# Helix-mediated recognition of ArsD by a 68-residue minibinder

## The surface covered by the binder

The binder covered a mostly apolar surface, edged by polar groups and formed by two loops and a neighbouring helical region. The target was ArsD, the arsenical resistance operon trans-acting repressor from Eubacteriaceae, a protein family known for carrying arsenite to the ArsA ATPase. All structures and effects described here were computed with a structure prediction model, not measured, and real binding may differ.

Target sequence: MSKVEIFDPAMCCSTGVCGPGVDPELLRMATMVSNLVKLHKDVIRHNLSEEPQVYVDNAEVNTVLLNEGADSLPITLVDGEVYRKGSYPSNEELMEWTGTDRSEMAMAMLQEKLSKSSCCCGGDKGGDGGCCG

Starting binder sequence: SHHKRRQLRKLARRIAKFRKFLIMLVKRLIREAKKRSPKEIRRAMRNIIRLGQQFMRVVAMKLRMILN

Predicted structure:
Amino acid sequence: MSKVEIFDPAMCCSTGVCGPGVDPELLRMATMVSNLVKLHKDVIRHNLSEEPQVYVDNAEVNTVLLNEGADSLPITLVDGEVYRKGSYPSNEELMEWTGTDRSEMAMAMLQEKLSKSSCCCGGDKGGDGGCCG
Amino acid sequence: SHHKRRQLRKLARRIAKFRKFLIMLVKRLIREAKKRSPKEIRRAMRNIIRLGQQFMRVVAMKLRMILN
């Protein structure tokens, strides 16, 4: 079972800028990592502005940062080896590295949607944003 | 307000942690300087400076949100 670590650049939050806009790529990553964690896969994300000590403690990561700078972020390690620099992995890459098949992932995605539906407690006007607040 | 002061203290702690991170990168570069060419040393220093600049942009965004 492979361990996947994603080292994000310094940012306000895991879904991007803490302003009104949401970065679709960061939302994809947050959703995918959440689903993989629910499936008990060995995957974790770090944010440089929140956990700089993790970047210091990882020799592979801090070497890349010295040699290539901030443009090398995000960095993805698979079992401690650099597999991706400067862009996030695809969903297919994440599933391959974590040993997650499509039926497992489909079940996790369905379970997530059902969980949000049961959370809707007011008959609020449509949309995920109306559920419980 | 109490909420704003708490958020400002949290931001200050993040700045201190990031400062330590940048200092550690400089110390590592100094320790390894004899293994690197002058061009590689200059590139590594630019990379450290750019990491700091990117972090300060995050700080500016956070500060605007706290004070707004």

On the target, one loop contributed P9 to C12 and C18, and another contributed L48 to E50. Between and beside them lay P52, V56, L65, L66 and A70, with N62, T63 and N67 as polar neighbours. The binder placed two helices here. In helix 1, F21 lay against L48, P52, V56 and L65, while R14 paired with E50. In helix 2, L51 met L65 and A70, and V58 met A10, M11 and C12.

## Helix 2 across the cysteine loop and the L66 region

The first design carried R43Q/A44Y/N47Y/V58S, all in helix 2. Relative to the starting design, predicted binding deteriorated greatly, and the substitutions were dropped. A44 had rested on L66, N47 had hydrogen-bonded to the backbone of L66 and N67, and V58 had covered the cysteine loop; R43 had made only slight contact. The model gave no reliable placement for the variant, so its new contacts cannot be described. Two bulky tyrosines in place of small or compact side chains may have been hard to accommodate.

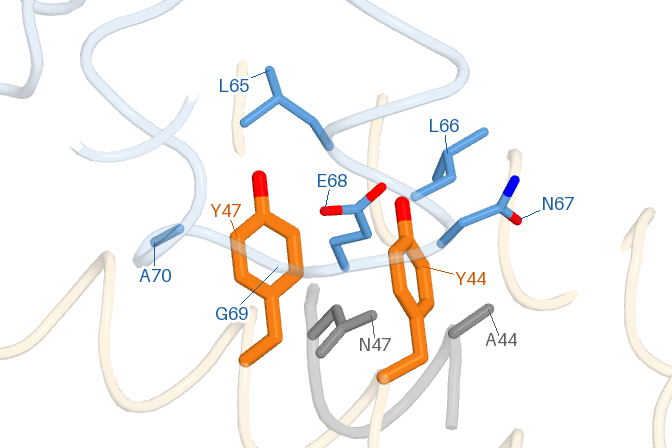
Close-up of A44Y and N47Y (old side chains gray, new ones orange) with the target's L65, L66, N67, E68, G69 and A70 in blue. The close-ups each come from a single predicted structure, whose polar contacts are dashed; the text follows the consensus of the predictions, so the two can differ.

The next design combined F55L/M61H, again in helix 2. The prediction was a tighter hold on the target than that of the starting design, and both substitutions were carried forward. F55 had touched S49, whereas L55 reached L48; M61 had touched V17, whereas H61 lay against C12 and C18. The apolar match between L55 and L48 may have helped, although the contribution of H61 was not separated from it.

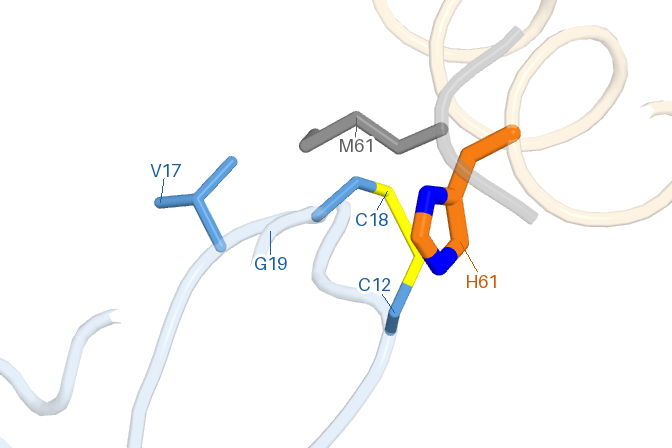
Close-up of M61H with the target's C12, V17, C18 and G19.

K17R/M24T/I41V/Q54M was then introduced across both helices. Predicted affinity increased relative to the best design so far, and this variant replaced it. Q54 had made only light contact with A10 and A70, while M54 settled firmly against both. R17 stayed near P52 and also approached E50, T24 kept the contact with V56, and position 41 did not touch the target. An apolar side chain plausibly suited the alanines better than an amide, even though the binder's R50 lost its salt bridge with the target's D71.

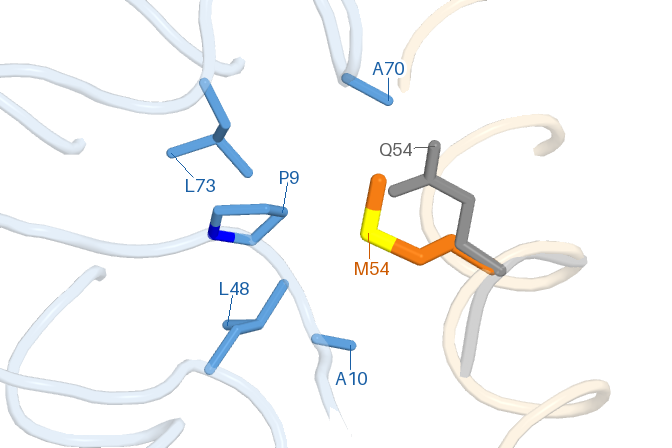
Close-up of Q54M, the old binder laid onto the new pose, with the target's P9, A10, L48, A70 and L73.

## The S49–E50 loop and the start of helix 1

R14E/R36L altered helix 1 and the loop between the helices. In the prediction this design behaved as a compromised binder, and the best design so far was retained. R14 had hydrogen-bonded to the backbone of S49 and formed a salt bridge with E50; E14 instead placed a like charge near E50. R36 had hydrogen-bonded to N67, a contact that L36 did not replace. The loss of polar contacts at two sites is a plausible cause, but its cost cannot be divided between them.

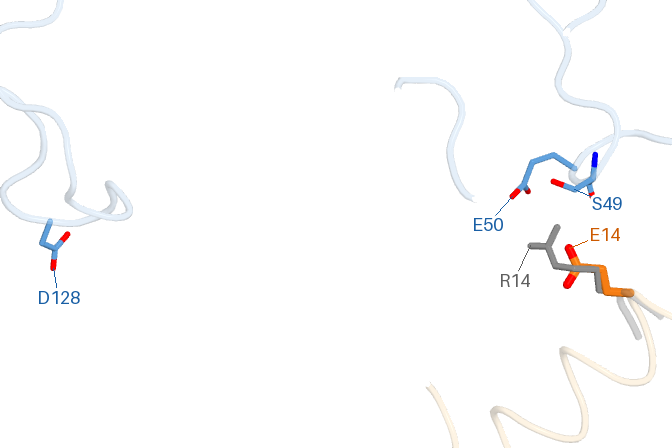
Close-up of R14E with the target's S49, E50 and D128.

F18H/K27R followed, both in helix 1. The binder was predicted to bind the target more tightly than the best design so far, and it became the new reference. F18 had rested on S49 and P52; H18 kept the contact with S49 and added hydrogen bonds to its side chain and backbone. Position 27 touched nothing on the target before or after. The polar imidazole probably suited the serine better than a phenyl ring did.

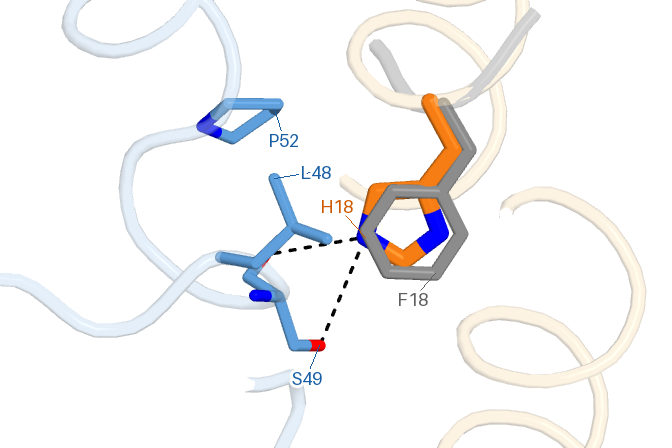
Close-up of F18H with the target's L48, S49 and P52.

## Helix 2 between A10 and L48

T24M/L55E paired one position from each helix. Relative to the best design so far, predicted binding deteriorated greatly, and neither substitution was kept. M24 still rested on V56, as T24 had. L55 had covered L48 and S49, but E55 made only slight contact with A10 and S49, and H18 lost all its listed contacts with S49. A charged carboxylate was probably a poor substitute for leucine beside L48, although the pair was not tested separately.

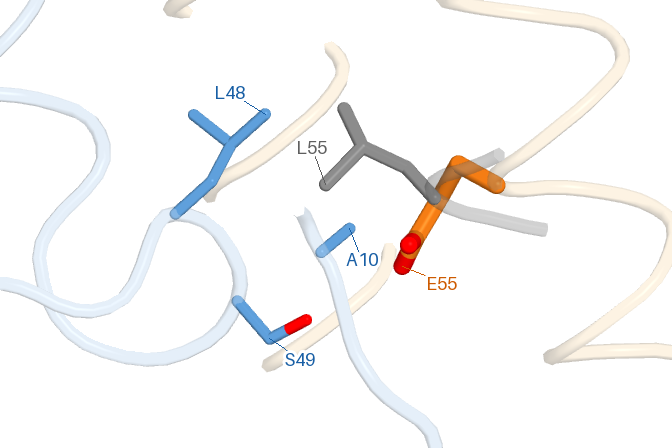
Close-up of L55E with the target's A10, L48 and S49.

R14Q/F21L/N47Y/M54Y changed four contacting positions. The predicted hold on the target was far looser than that of the best design so far, which therefore stood. The replaced residues had bound S49 and E50 (R14), filled the apolar site around L48 and V56 (F21), bonded to the backbone of L66 and N67 (N47), and covered P9, A10 and A70 (M54). No dependable pose was obtained, so no single loss can be blamed; the added bulk of tyrosine at 47 and 54 is one possible difficulty.

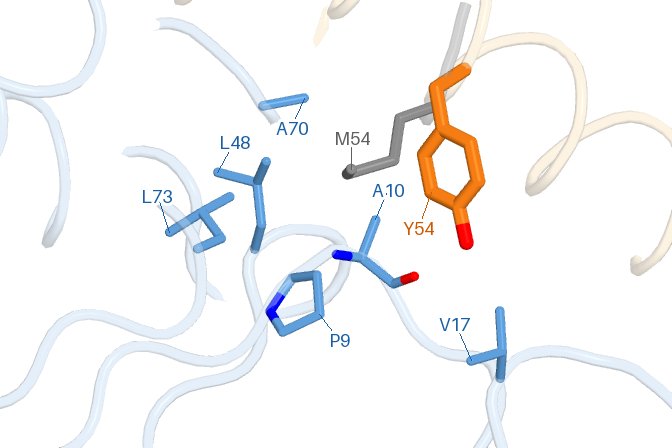
Close-up of M54Y, the variant laid onto the earlier design's pose, with the target's P9, A10, V17, L48, A70 and L73.

R17H/N47Q/L51Y/L55Y also spanned both helices. Predicted affinity was far lower than that of the best design so far, and the set was discarded. R17 had lain along P52, N47 had held the backbone of L66 and N67, L51 had met L65 and A70, and L55 had met L48 and S49. The variant again lacked a trustworthy pose. Larger, partly polar tyrosines may have fitted poorly where two leucines had been.

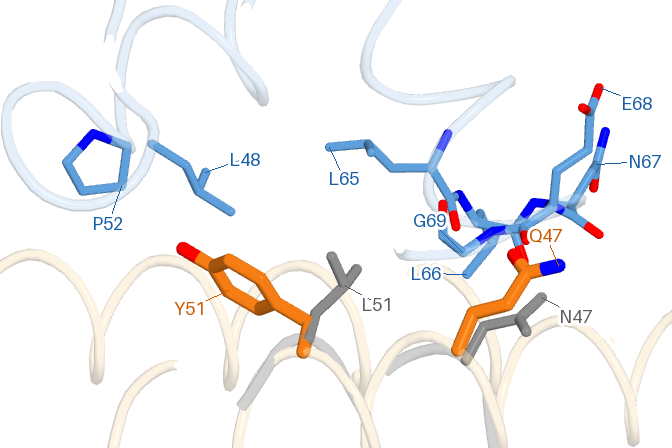
Close-up of N47Q and L51Y, the variant laid onto the earlier design's pose, with the target's L48, P52, L65, L66, N67, E68 and G69.

## The apolar site around F21

F21W/L55V changed two apolar contacts. The design behaved as a severely compromised binder in the prediction and was not adopted. W21 still met L48, P52 and V56 but lost L65, while V55 kept L48 and lost S49. R14 and H18 each lost a hydrogen bond to S49. The larger indole may have fitted the site less well than phenyl, although the shorter V55 could also have contributed.

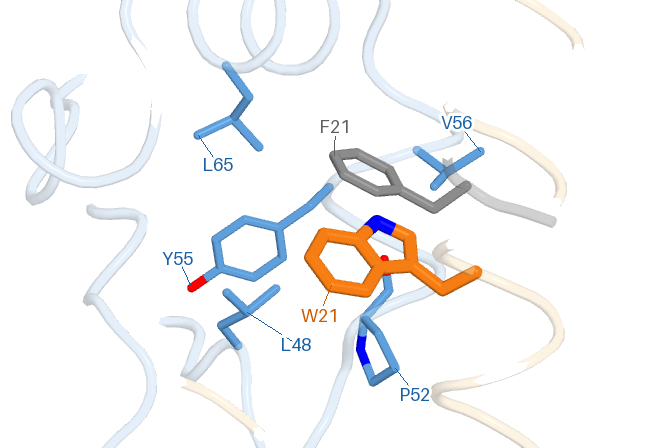
Close-up of F21W with the target's L48, P52, Y55, V56 and L65.

F21Y/M54L came next. The binder was predicted to bind the target far less tightly, so the best design so far was unchanged. The pose shifted: Y21 retained only P52, L54 made slight contact with A70, and R14 lost its bonds to S49 and E50. A new salt bridge between R28 and the target's D57 did not offset this in the prediction. The polar hydroxyl of tyrosine was probably unwelcome in an apolar site.

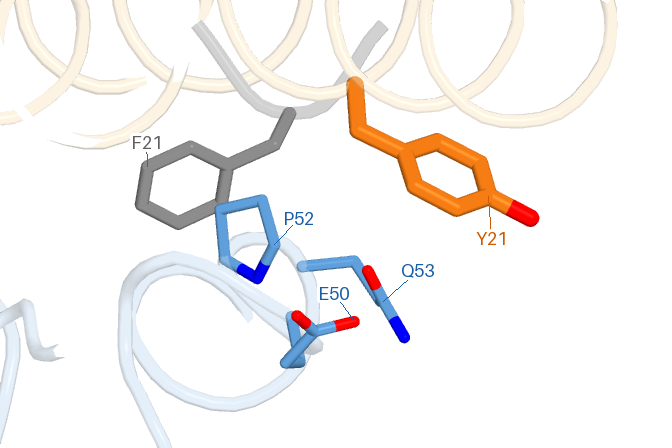
Close-up of F21Y, the old binder laid onto the new pose, with the target's E50, P52 and Q53.

F21L/M54L differed from the preceding variant only at position 21. Relative to the best design so far, predicted binding deteriorated plainly, but less than with tyrosine, and the substitutions were set aside. L21 kept P52 and V56 but lost L48 and L65, and L54 made only light contact with A10 and A70. The salt bridge from R14 to E50 also disappeared. Leucine, though apolar, probably filled the site less completely than phenylalanine.

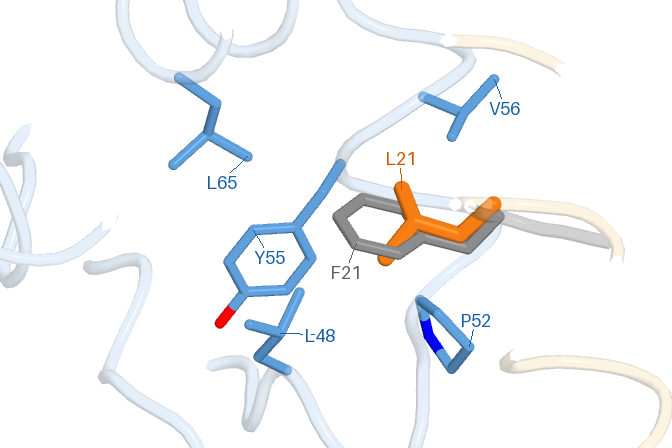
Close-up of F21L with the target's L48, P52, Y55, V56 and L65.

R17K/F21L/L25I/L51T altered three helix 1 positions and one in helix 2. The prediction was a far looser hold on the target, and the previous best remained in place. K17 lost P52, L21 kept only P52, and T51 made slight contacts where L51 had rested firmly on L65 and A70. I25 gained P52 while keeping V56. The smaller, more polar threonine probably covered the apolar surface less well, but the other changes prevent a firm assignment.

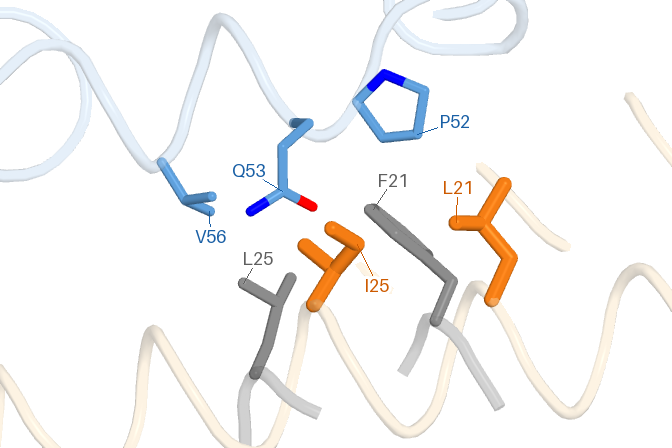
Close-up of F21L and L25I, the old binder laid onto the new pose, with the target's P52, Q53 and V56.

## Polar and apolar contacts along both helices

R14W/H18S/F21Y/L55Y replaced four neighbouring contacts. Predicted affinity fell far below that of the best design so far, and none was retained. R14 and H18 had both hydrogen-bonded to S49, R14 had also paired with E50, and F21 and L55 had covered L48. The new pose was too uncertain to interpret. Loss of the positive charge opposite E50 may have contributed.

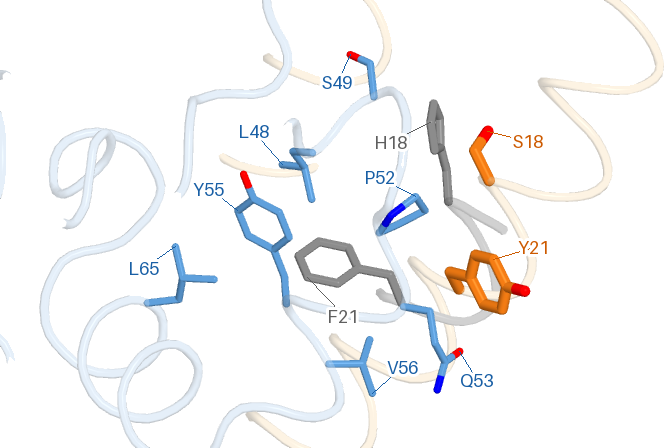
Close-up of H18S and F21Y with the target's L48, S49, P52, Q53, Y55, V56 and L65.

H18F/A44P/M54Q/L55F changed one residue in helix 1 and three in helix 2. This variant behaved as a severely compromised binder in the prediction and was rejected. F18 exchanged S49 for L48 and P52, P44 barely reached L66, and F55 lost L48. Q54 gained a hydrogen bond to the backbone of A10 but lost P9 and A70. Proline is generally disruptive within a helix, which may explain part of the effect.

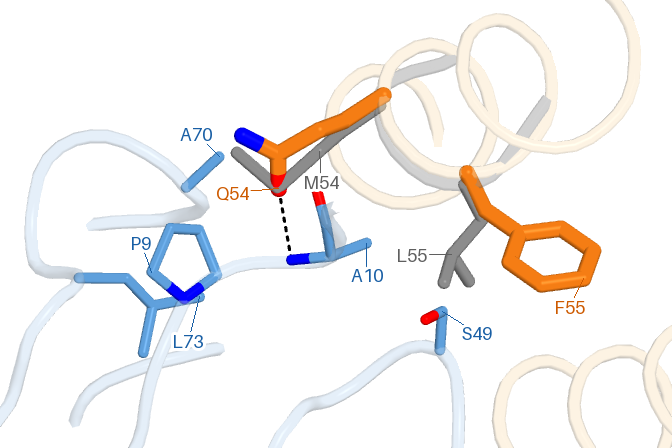
Close-up of M54Q and L55F, the old binder laid onto the new pose, with the target's P9, A10, S49, A70 and L73.

R17K/R36K/M54Q/L55F kept the positive charges at 17 and 36. The binder was nevertheless predicted to bind far less tightly, and the best design so far was kept. K17 still lay against P52, but K36 lost the hydrogen bond to N67, Q54 made only light contacts, and F55 no longer met L48. R14 lost its hydrogen bonds to S49. The polar amide at 54 was probably less suited than methionine to P9, A10 and A70.

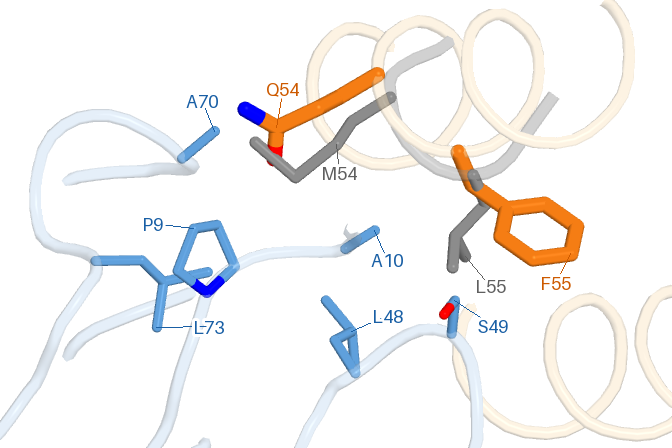
Close-up of M54Q and L55F with the target's P9, A10, L48, S49, A70 and L73.

R14E/R28N exchanged two arginines in helix 1. Relative to the best design so far, predicted binding persisted essentially unchanged, and the existing design was retained. E14 kept a hydrogen bond to S49 despite lying near E50, and N28 kept N62 but lost T63 and L66. Elsewhere, the binder's K62 formed a salt bridge with E50. That new charge pairing may have compensated for the loss of R14.

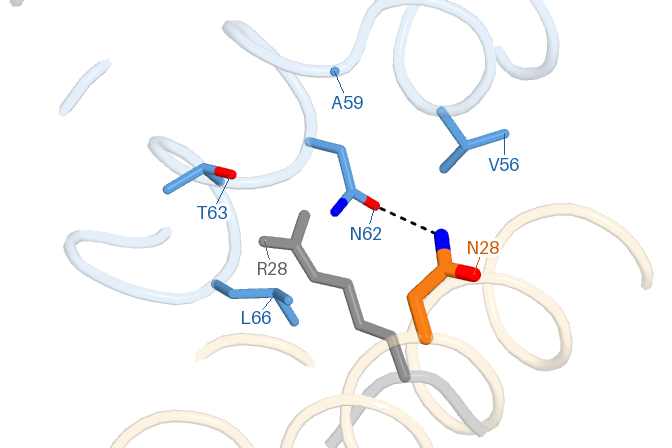
Close-up of R28N with the target's V56, A59, N62, T63 and L66.

R14Q/E32R/R36L/A44P combined polar exchanges with another proline. The predicted hold on the target was plainly looser, so the substitutions were not carried forward. Q14 still hydrogen-bonded to S49 and E50, but without a salt bridge. R32 took over the hydrogen bond to N67 that R36 had made, and K62 paired with E50. P44 made little contact with L66, and R28 lost T63 and L66. With several polar contacts replaced, the proline is a possible source of the loss, though not an isolated one.

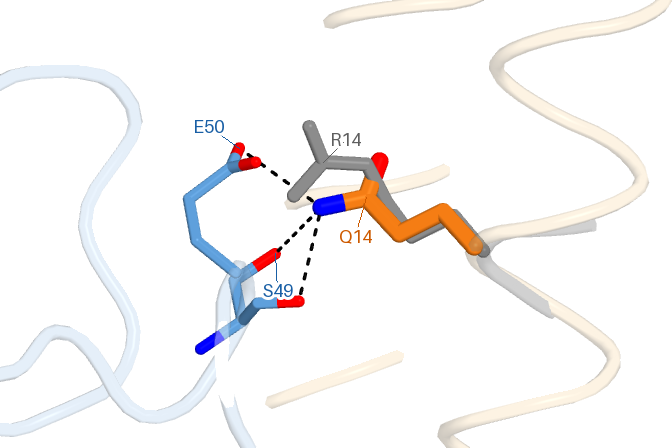
Close-up of R14Q with the target's S49 and E50.

R17Y/F21M altered two residues on helix 1. Predicted affinity decreased greatly relative to the best design so far, which again stood. Y17 exchanged P52 for a slight contact with E50, and M21 kept only P52 of the four residues F21 had covered. Hydrogen bonds from R14 and H18 to S49 were lost, while R28 gained a salt bridge with D57. The flexible methionine probably filled the F21 site less effectively than the aromatic ring.

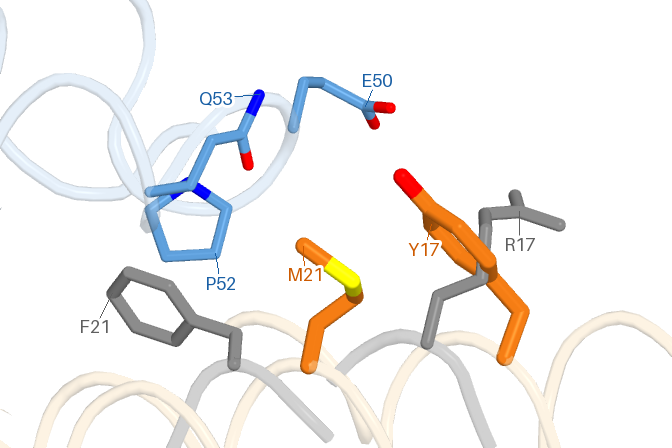
Close-up of R17Y and F21M, the old binder laid onto the new pose, with the target's E50, P52 and Q53.

H18F/T24I/R36Y/V58L covered both helices and the intervening loop. In the prediction the design behaved as a severely compromised binder, and it was not adopted. H18 had bonded to S49, T24 had rested on V56, R36 had bonded to N67, and V58 had touched A10, M11, C12, C18 and S49. With no reliable pose, the contacts do not explain the result; loss of polar groups at 18 and 24 is only one possibility.

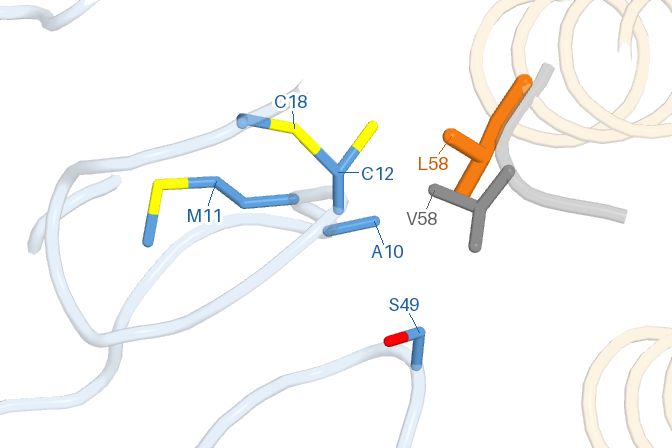
Close-up of V58L with the target's A10, M11, C12, C18 and S49.

## The assembled interface

The best design overall was the one completed by F18H/K27R, which also carried K17R/M24T/I41V/Q54M and F55L/M61H. It was predicted to bind far better than the starting design, with a confidently modelled interface.

Final binder sequence: SHHKRRQLRKLARRIARHRKFLITLVRRLIREAKKRSPKEVRRAMRNIIRLGQMLMRVVAHKLRMILN

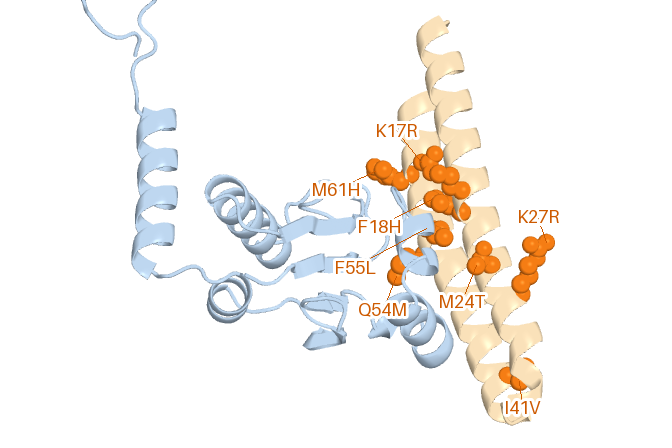
The whole final complex, with the target in pale blue, the binder in pale orange and the side chains that differ from the start as orange spheres.

## What this target wants from a binder

The predictions favored an apolar core with polar contacts at its edge. At position 21, phenylalanine was preferred for the site formed by L48, P52, V56 and L65. Tryptophan, tyrosine, leucine and methionine all appeared in weaker predicted designs, and the matched pair with M54L favored leucine over tyrosine. Leucine at 51 and 55 and methionine at 54 suited the apolar surface. Their tested replacements did not improve the prediction, but always came with other changes.

Around S49 and E50, histidine at 18 and a positive charge near E50 were favored. R14 supplied that charge, but its replacement by glutamate was tolerated alongside R28N, when K62 paired with E50. R14 was therefore useful rather than demonstrably essential. N47, bonded to the backbone of L66 and N67, and R36, bonded to N67, were also best left in place, although neither was tested alone.

The compact A44 and V58 are sensible to retain beside L66 and the cysteine loop. The predictions advise against a charge at 55, tyrosine in the tight helix 2 contacts and proline at 44, with the reservation that each was tested only in combination.